Shaping an antibody around a proline-bearing loop

A proline sits in a loop of the target, an RCK C-terminal domain-containing protein from Streptomycetaceae, with a serine on one side and a glutamine on the other. This loop and the neighboring strands form the site for an antibody Fv. Every structure and every effect on binding described here comes from computation, and none has been measured.

Target: MMKALEAPHPKIEIVQVDSAGSDLLAVVVRCLATTQVGARFRCVGRHGRPVDLALAEIRRSPQAVVTEVDPPHGAHFVFTGAGADDLQFKAGDVLRGINPGA

Starting antibody: VH: QVQLQQSGAELMKPGASVKISCKATGYEKQLTSIEWVKQRPGHGLEWIGEITPQLEDINYNEKFKGKATFTADTSSNTAYMQLSSLTSEDSAVYYCARSTLLGLTLKDYWGQGTSVTVSS VL: DIKMTQSPSSMYASLGERVTITCKASQDIKSELSWFQQKPGKSPKTLIYRTSFLHDGVPSRFSGSGSGQDYSLTISSLEYEDMGIYYCLQNFGDPKTFGSGTKLEIK

Predicted starting complex, target first:
């Protein structure tokens, strides 16, 4: 039973947007709940268009690539997803997602 | 180009503390960490730890916890490492290195080094 | 700590020769490996990060390869300016750890 406990849903706060392209979004975040590479975040872009982001990379620093991050740490996230450039995140925005594989 | 300027050589007595500075001449708003490395003749290179000021995050090599303390002053683009309770084992050249993620490209620059000599 | 075993500890090579230096990690480091060059009296200089990415300003005769536990740095055609000590560093584990270095000298 203890080994079967569900991991908490990933939760992040946007600190800043570093770059945004049509299929790629790089952001600095503060981790609010454990977040893993492969996590999915369903967002709504301009005019209500859905955007499904997949977390492709987590860095704890420019050179420290990791597979997950826990609170209260900050991190640099690279997301992929069609329509990522339609998102207009601001500092303080909070996102919730789903970690891979549960 | 970013250049790192470290403070000058220090001759110290056992038991004292020393504070080494590492100033960047350029300013970048990109994610940046400052790493500290110890080099003793015959002992190679040792990673002391890193500070990432934008994230208020510090990671010490456990071997150096209690020995080294990192701080940063983002307004002056300067990072500091303090070494406490100095012994002859602390005699070394200390480097800072600045790593910045510019887009997806890593920029990694090293300071010129600071020699610390602890007399017996 | 992840131990980095670097080979050889020193070597002599001729101008124009292909040179290979290796690092073996005590566990899988997921290609998170950097290479540095240090000349006498100078600070280290980053050559390669994440196994194979060339740092800005590094000549294309330098290349890196490997995966898992086994990594190498290759100089395709040795130049006089390449003399110095080469170090690897793994960035995967905590703490980060360096190899012991390879001193490269020209005959």
């Amino acid at each position: 039973m203890m080994k079967a406990l569900e991991a908490p849903h990933p939760k992040i706060e946007i600190v800043q947007v570093d770059s945004a392209g049509s299929d790629l979004l790089a952001v600095v975040v503060r981790c609010l709940a454990t977040t893993q590479v492969g996590a999915r975040f369903r967002c709504v872009g301009r005019h209500g268009r859905p955007v499904d982001l997949a977390l492709a990379e987590i860095r704890r620093s420019p050179q420290a690539v990791v597979t997950e991050v826990d609170p209260p740490h900050g991190a640099h996230f690279v997301f992929t997803g069609a329509g990522a450039d339609d998102l207009q995140f601001k500092a303080g925005d909070v996102l919730r997602g789903i970690n891979p594989g549960a | 180009q970013v250049q790192l300027q470290q403070s000058g050589a220090e001759l110290m007595k056992p038991g004292a503390s020393v504070k080494i500075s590492c100033k960047a001449t350029g300013y970048e708003k990109q994610l940046t960490s400052i790493e500290w490395v110890k080099q003793r003749p015959g002992h190679g290179l040792e990673w002391i730890g890193e500070i990432t000021p934008q994230l208020e995050d510090i990671n010490y090599n456990e071997k150096f916890k209690g020995k080294a303390t990192f701080t940063a002053d983002t307004s002056s683009n300067t990072a500091y490492m303090q070494l406490s309770s100095l012994t002859s084992e602390d005699s070394a050249v200390y480097y800072c290195a600045r790593s910045t993620l510019l887009g997806l490209t890593l920029k990694d620059y090293w300071g010129q080094g600071t020699s610390v000599t602890v007399s017996s | 700590d992840i131990k980095m075993t670097q080979s050889p500890s020193s070597m002599y090579a001729s101008l124009g020769e292909r040179v290979t230096i290796t690092c073996k990690a005590s566990q899988d480091i997921k290609s998170e490996l950097s290479w540095f060059q240090q000349k006498p009296g100078k600070s280290p200089k980053t050559l390669i990060y994440r196994t194979s990415f060339l740092h800005d300003g590094v000549p294309s005769r330098f290349s890196g390869s490997g995966s898992g536990q086994d990594y190498s740095l290759t100089i395709s055609s040795l130049e006089y300016e390449d003399m110095g000590i080469y170090y690897c560093l793994q960035n995967f584990g905590d703490p980060k750890t360096f190899g012991s270095g390879t001193k490269l000298e020209i005959k």

Residues are numbered sequentially along each chain, with no antibody numbering scheme. In the starting model, heavy-chain Leu31, Ser33, Ser99, Leu101 and Leu106 gather around target Pro62, while heavy-chain Glu35, Ser99 and Asp108 hydrogen-bond to target Gln63. Each mutant is built from, and compared with, the best design so far, called the incumbent.

If the antibody carries heavy-chain S99N, it is predicted to bind about as strongly as before. Ser99, in CDR-H3, lies against target Pro62 and hydrogen-bonds to Gln63. Asparagine is also small and polar, but the mutant cannot be placed reliably on the target, so its contacts are unknown. Serine stays.

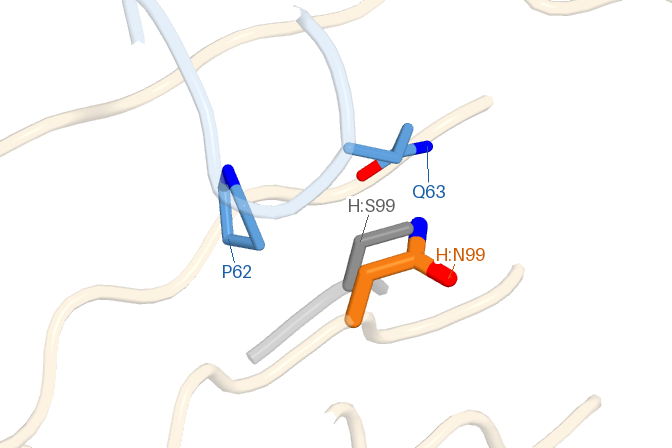
Heavy-chain S99N beside target Pro62 and Gln63, with the old side chain in gray, the new one in orange and target residues in blue. Each close-up shows one of several predicted models, with close polar atoms joined by dashes; the text goes by what most predictions agree on, which may be fewer bonds.

When heavy-chain L101F is made, predicted affinity falls. Leu101, also in CDR-H3, rests on target Arg59, Pro62 and His76. A rigid aromatic ring may fit this spot less well than leucine, although the mutant yields no dependable structure to confirm it. The mutation is dropped.

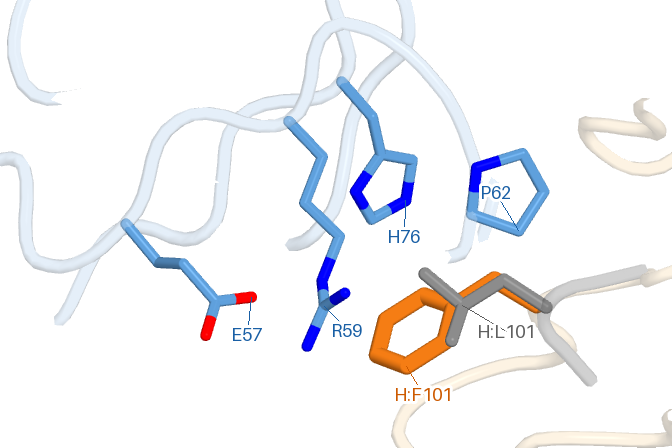
Heavy-chain L101F with target Glu57, Arg59, Pro62 and His76.

The heavy-chain pair L101I/L106D appears unfavorable to modelled binding and is not kept. Isoleucine moves the branch point of the side chain that meets target Arg59, Pro62 and His76, while aspartate puts a charge where Leu106 covers target Pro62 and Gln63. The mutant's placement is uncertain, and either mutation could be responsible.

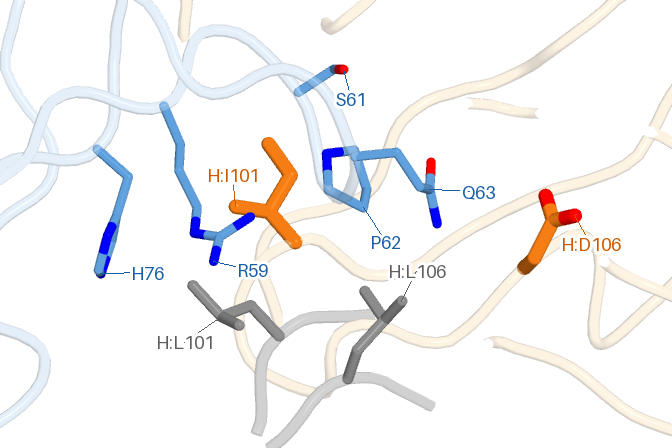
Heavy-chain L101I/L106D with target Arg59, Ser61, Pro62, Gln63 and His76.

Introduced into the incumbent, heavy-chain L106P produces a predicted loss in binding. Proline lacks the reach with which leucine meets target Pro62 and Gln63, and it also constrains the CDR-H3 backbone. Either effect could matter, but no firm binding geometry emerges to separate them. Leucine is retained.

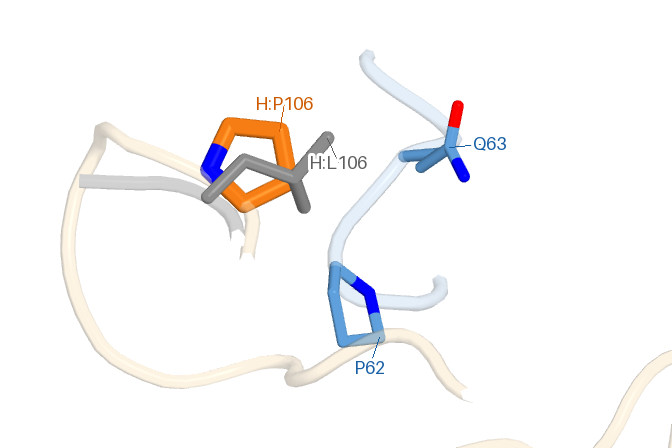
Heavy-chain L106P, overlaid on the incumbent's pose, with target Pro62 and Gln63.

With heavy-chain L55Q, affinity is expected to decrease. Leu55, in CDR-H2, lies over target Gly74 and Ala75, which offer no side-chain partner for a polar amide. A hydrocarbon plausibly suits this surface better, though the mutant's own contacts cannot be determined. It is set aside.

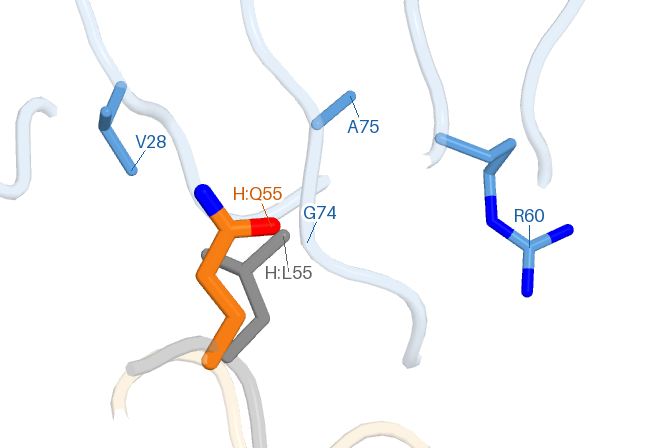
Heavy-chain L55Q, overlaid on the incumbent's pose, with target Val28, Arg60, Gly74 and Ala75.

For heavy-chain L101S, computed binding worsens. Serine is probably too short and polar to replace leucine against target Arg59, Pro62 and His76, and again the complex is poorly defined. Since the larger phenylalanine also loses ground, this position seems to need a particular size and shape. Leu101 stays.

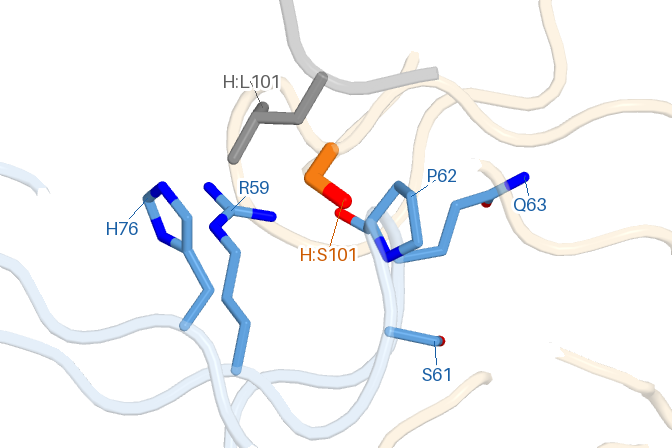
Heavy-chain L101S, overlaid on the incumbent's pose, with target Arg59, Ser61, Pro62, Gln63 and His76.

If the antibody is given heavy-chain D108E, it is predicted to bind less strongly. Asp108, in CDR-H3, accepts a hydrogen bond from target Gln63. Glutamate keeps the charge but adds a methylene, which may carry the carboxylate out of position. The mutant has no trustworthy pose to check this against, and it is discarded.

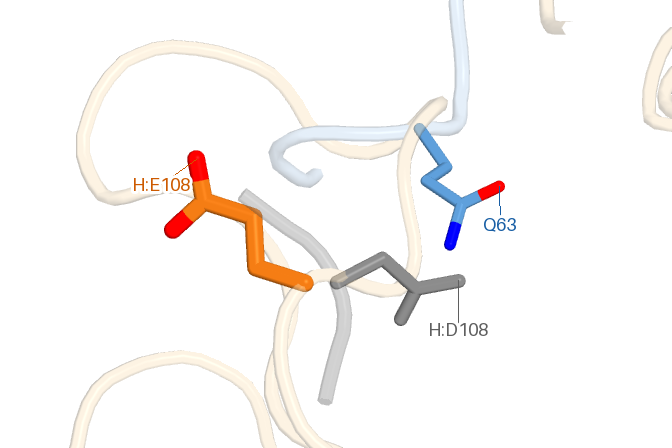
Heavy-chain D108E, overlaid on the incumbent's pose, with target Gln63.

When heavy-chain L31F and light-chain E32N go in together, predicted affinity rises. In CDR-H1, Phe31 keeps leucine's contacts with target Ser61, Pro62 and His76 and extends to Val28, as a broad ring can. In CDR-L1, Asn32 only grazes target Gln63 and Val65, whereas glutamate rested on Val65; light-chain Arg50 now lies against that valine. The larger nonpolar surface is an attractive explanation, but neither mutation is tested alone, so the gain belongs to the pair. This mutant becomes the incumbent.

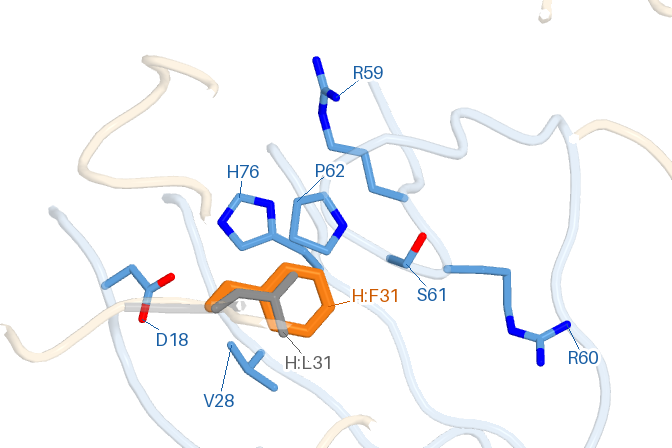
Heavy-chain L31F with target Asp18, Val28, Arg59, Arg60, Ser61, Pro62 and His76.

Heavy-chain D57E seems favorable to modelled binding and is carried forward. Asp57, in CDR-H2, forms a salt bridge with target Arg60. Glutamate preserves it and adds a hydrogen bond to the backbone of target Gly74, while heavy-chain Phe31 gains contact with Arg60. The extra methylene that was unwelcome at heavy-chain position 108 apparently brings a new partner within reach here.

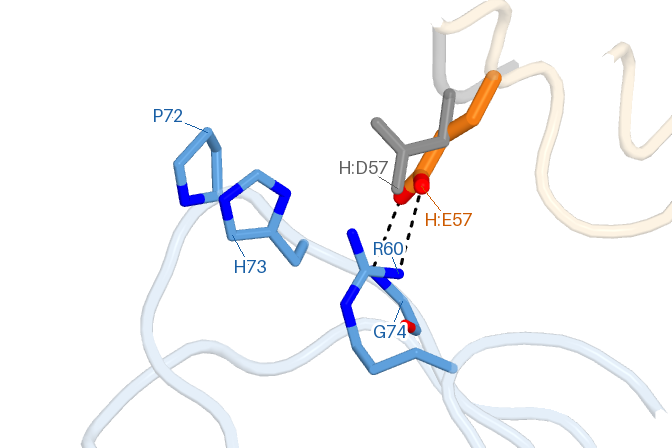
Heavy-chain D57E with target Arg60, Pro72, His73 and Gly74.

Placed in the incumbent, heavy-chain Q54I produces a computed gain in binding. Gln54, in CDR-H2, only brushes target Val15, Gln16 and Val28, whereas isoleucine settles against them. A branched hydrocarbon is a natural match for this valine-rich strand surface, which probably explains the gain. Heavy-chain Phe31 also picks up target Arg59, and light-chain Asn91 loses its contact with target Gln63. The mutation is kept.

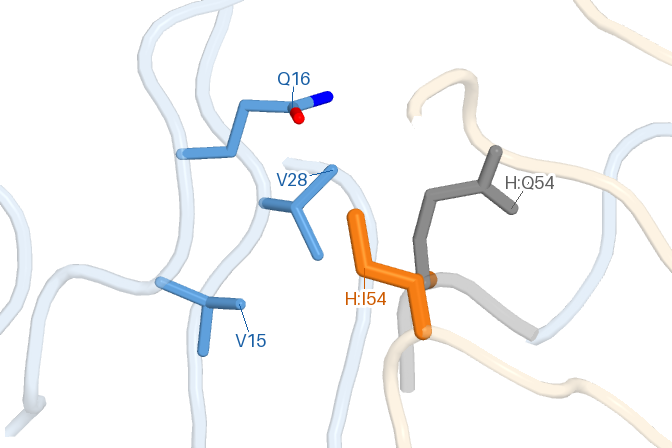
Heavy-chain Q54I with target Val15, Gln16 and Val28.

With heavy-chain S99Y, affinity is expected to stay about where it is. Tyrosine lies against target Pro62 and Gln63, as serine does, but gives up the hydrogen bond to Gln63. Light-chain Asn91 regains contact with that glutamine, perhaps compensating. The position evidently has room for a ring, but with no clear advantage the incumbent stands.

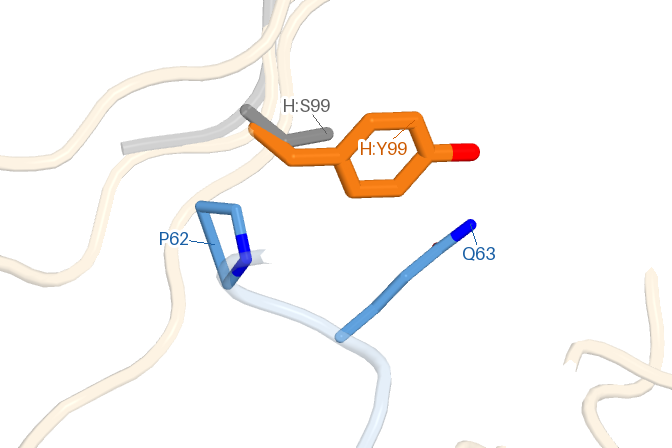
Heavy-chain S99Y with target Pro62 and Gln63.

For heavy-chain F31N, predicted binding worsens sharply. Phe31 spans target Val28, Arg59, Arg60, Ser61, Pro62 and His76, while asparagine holds no lasting contact at all. The backbone hydrogen bond from heavy-chain Lys29 to target Gln16 also disappears, as does the contact of heavy-chain Ile54 with target Val28. Light-chain Asn91 and Lys96 engage target Gln63 but do not make up the loss. A large nonpolar side chain at position 31 appears to seat its neighbors as well as itself, and phenylalanine stays.

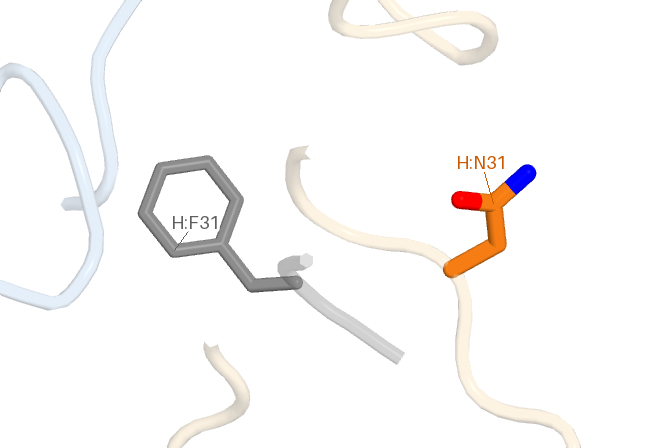
Heavy-chain F31N, with the incumbent overlaid on the mutant's pose and no target residue near enough to draw.

If the antibody carries heavy-chain E50S, it is predicted to bind far less strongly. Glu50, in CDR-H2, hydrogen-bonds to target Ser61 in the starting design but makes only glancing contact with it in the incumbent. So slight a contact does not explain so large a loss, and the mutant cannot be positioned with confidence. The glutamate may support the surrounding antibody loops, and it is retained.

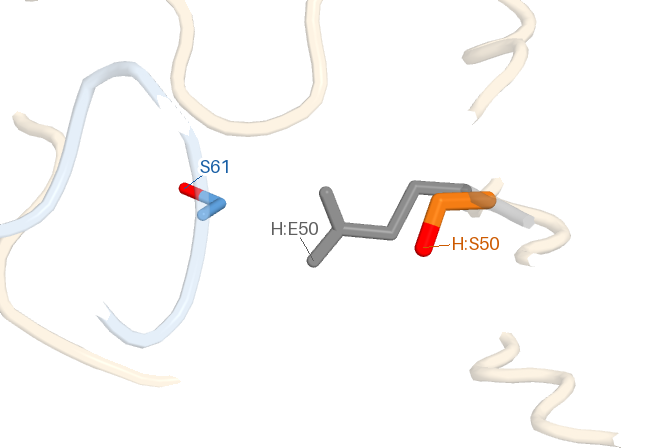
Heavy-chain E50S, overlaid on the incumbent's pose, with target Ser61.

When heavy-chain T52I is made, predicted affinity rises. Thr52, in CDR-H2, has no persistent target contact, and isoleucine only skims target Arg60 and Ser61. More happens elsewhere: heavy-chain Ser33 meets target Pro62, heavy-chain Glu57 hydrogen-bonds to target His73, and light-chain Asn32 closes on target Val65, although heavy-chain Ile54 leaves target Val15. The benefit may therefore be indirect, through a small shift in how the antibody sits. This mutant takes over as the incumbent.

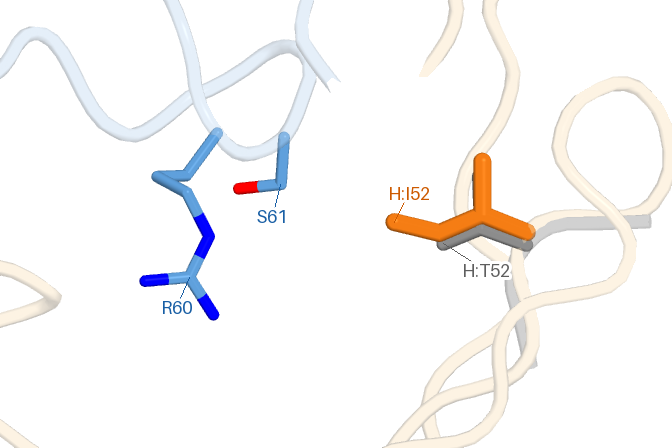
Heavy-chain T52I with target Arg60 and Ser61.

Heavy-chain S99N, placed in this incumbent, seems inconsequential for modelled binding, just as in the starting design. This time its contacts can be read: asparagine lies against target Pro62 and Gln63 without serine's hydrogen bond to Gln63. As with tyrosine, that bond appears dispensable. Serine remains, since nothing is gained.

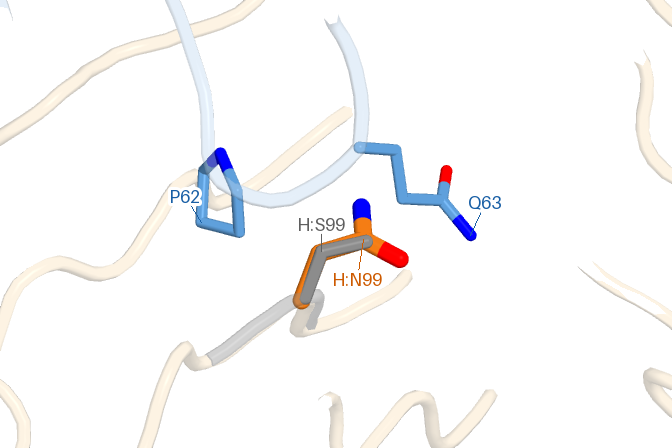
Heavy-chain S99N with target Pro62 and Gln63.

Introduced into the incumbent, heavy-chain L102F produces essentially no change in computed binding. Although it is in CDR-H3 next to Leu101, neither leucine nor phenylalanine here stays in touch with the target. Added nonpolar surface presumably does little without something to cover, and the mutation is not adopted.

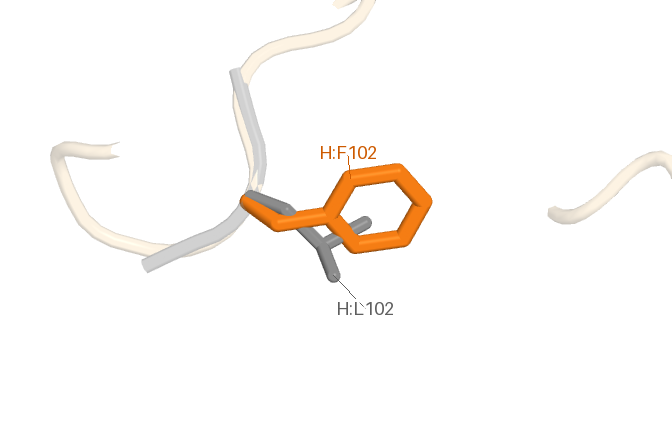
Heavy-chain L102F, with no target residue near enough to draw.

With heavy-chain S99L, affinity is expected to decrease steeply. Serine's packing on target Pro62 and Gln63 and its hydrogen bond to Gln63 give way to a complex too uncertain to interpret. Neither bulk nor the lost bond is a sufficient explanation, since tyrosine is larger and both tyrosine and asparagine do without the bond. The tolerated residues all carry a polar group, so a purely nonpolar side chain, or leucine's particular shape, may be ill suited beside Gln63. The mutant is rejected.

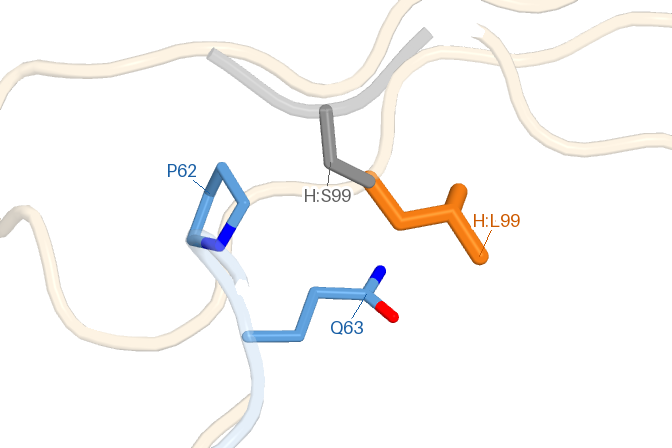
Heavy-chain S99L, overlaid on the incumbent's pose, with target Pro62 and Gln63.

For light-chain N91Q, predicted binding holds. Asn91, in CDR-L3, rests against target Gln63, and glutamine does the same. The longer amide finds no new partner, and the incumbent is unchanged.

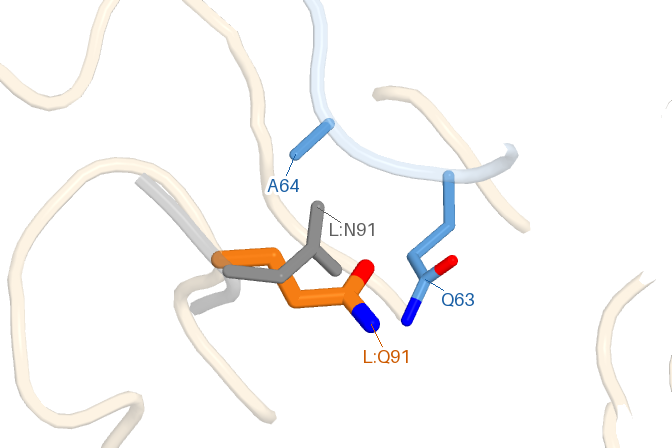
Light-chain N91Q with target Gln63 and Ala64.

The best design is the one completed by heavy-chain T52I. It carries heavy-chain L31F/T52I/Q54I/D57E and light-chain E32N, its modelled interface is well defined, and it is predicted to bind far better than the starting antibody.

Final antibody: VH: QVQLQQSGAELMKPGASVKISCKATGYEKQFTSIEWVKQRPGHGLEWIGEIIPILEEINYNEKFKGKATFTADTSSNTAYMQLSSLTSEDSAVYYCARSTLLGLTLKDYWGQGTSVTVSS VL: DIKMTQSPSSMYASLGERVTITCKASQDIKSNLSWFQQKPGKSPKTLIYRTSFLHDGVPSRFSGSGSGQDYSLTISSLEYEDMGIYYCLQNFGDPKTFGSGTKLEIK

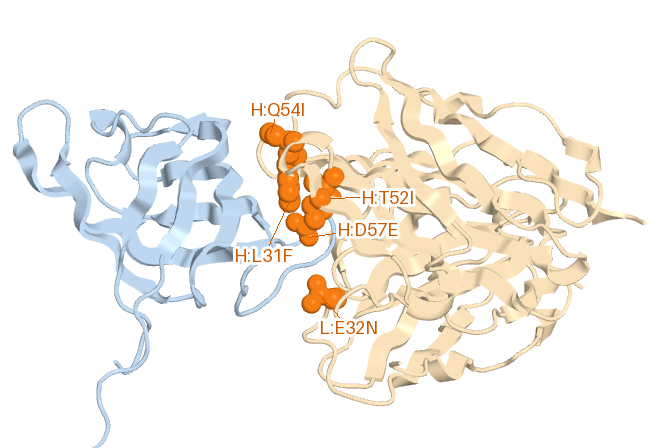
The whole final complex, with the target in pale blue, the antibody in pale orange and the side chains that differ from the start as orange spheres.

The predictions favor a binder that covers target Pro62 and the adjoining strands with well-fitted nonpolar side chains. Heavy-chain position 31 needs a large one, with phenylalanine reaching from target Val28 to Pro62 and His76. Isoleucine suits heavy-chain position 54, over target Gln16 and Val28, and position 52, where its benefit seems indirect. Leucine is preferred to the alternatives tried at heavy-chain position 55, by target Val28 and Gly74, at 101, by Arg59 and His76, and at 106, by Pro62 and Gln63.

Among the polar contacts, the predictions favor acids of the appropriate length: glutamate at heavy-chain position 57 for target Arg60, His73 and the Gly74 backbone, and aspartate at 108 for target Gln63. Heavy-chain Glu50 is worth keeping despite its slight contact. Light-chain Asn32 packs against target Val65 and hydrogen-bonds to its backbone, though its separate contribution is untested. Heavy-chain position 99 accepts serine, asparagine or tyrosine, and the swaps tried at heavy-chain 102 and light-chain 91 make little difference. The changes to avoid, according to the predictions, are polar replacements at heavy-chain positions 31, 55 and 101, a ring at 101, proline at 106, a longer acid at 108, serine at 50 and leucine at 99.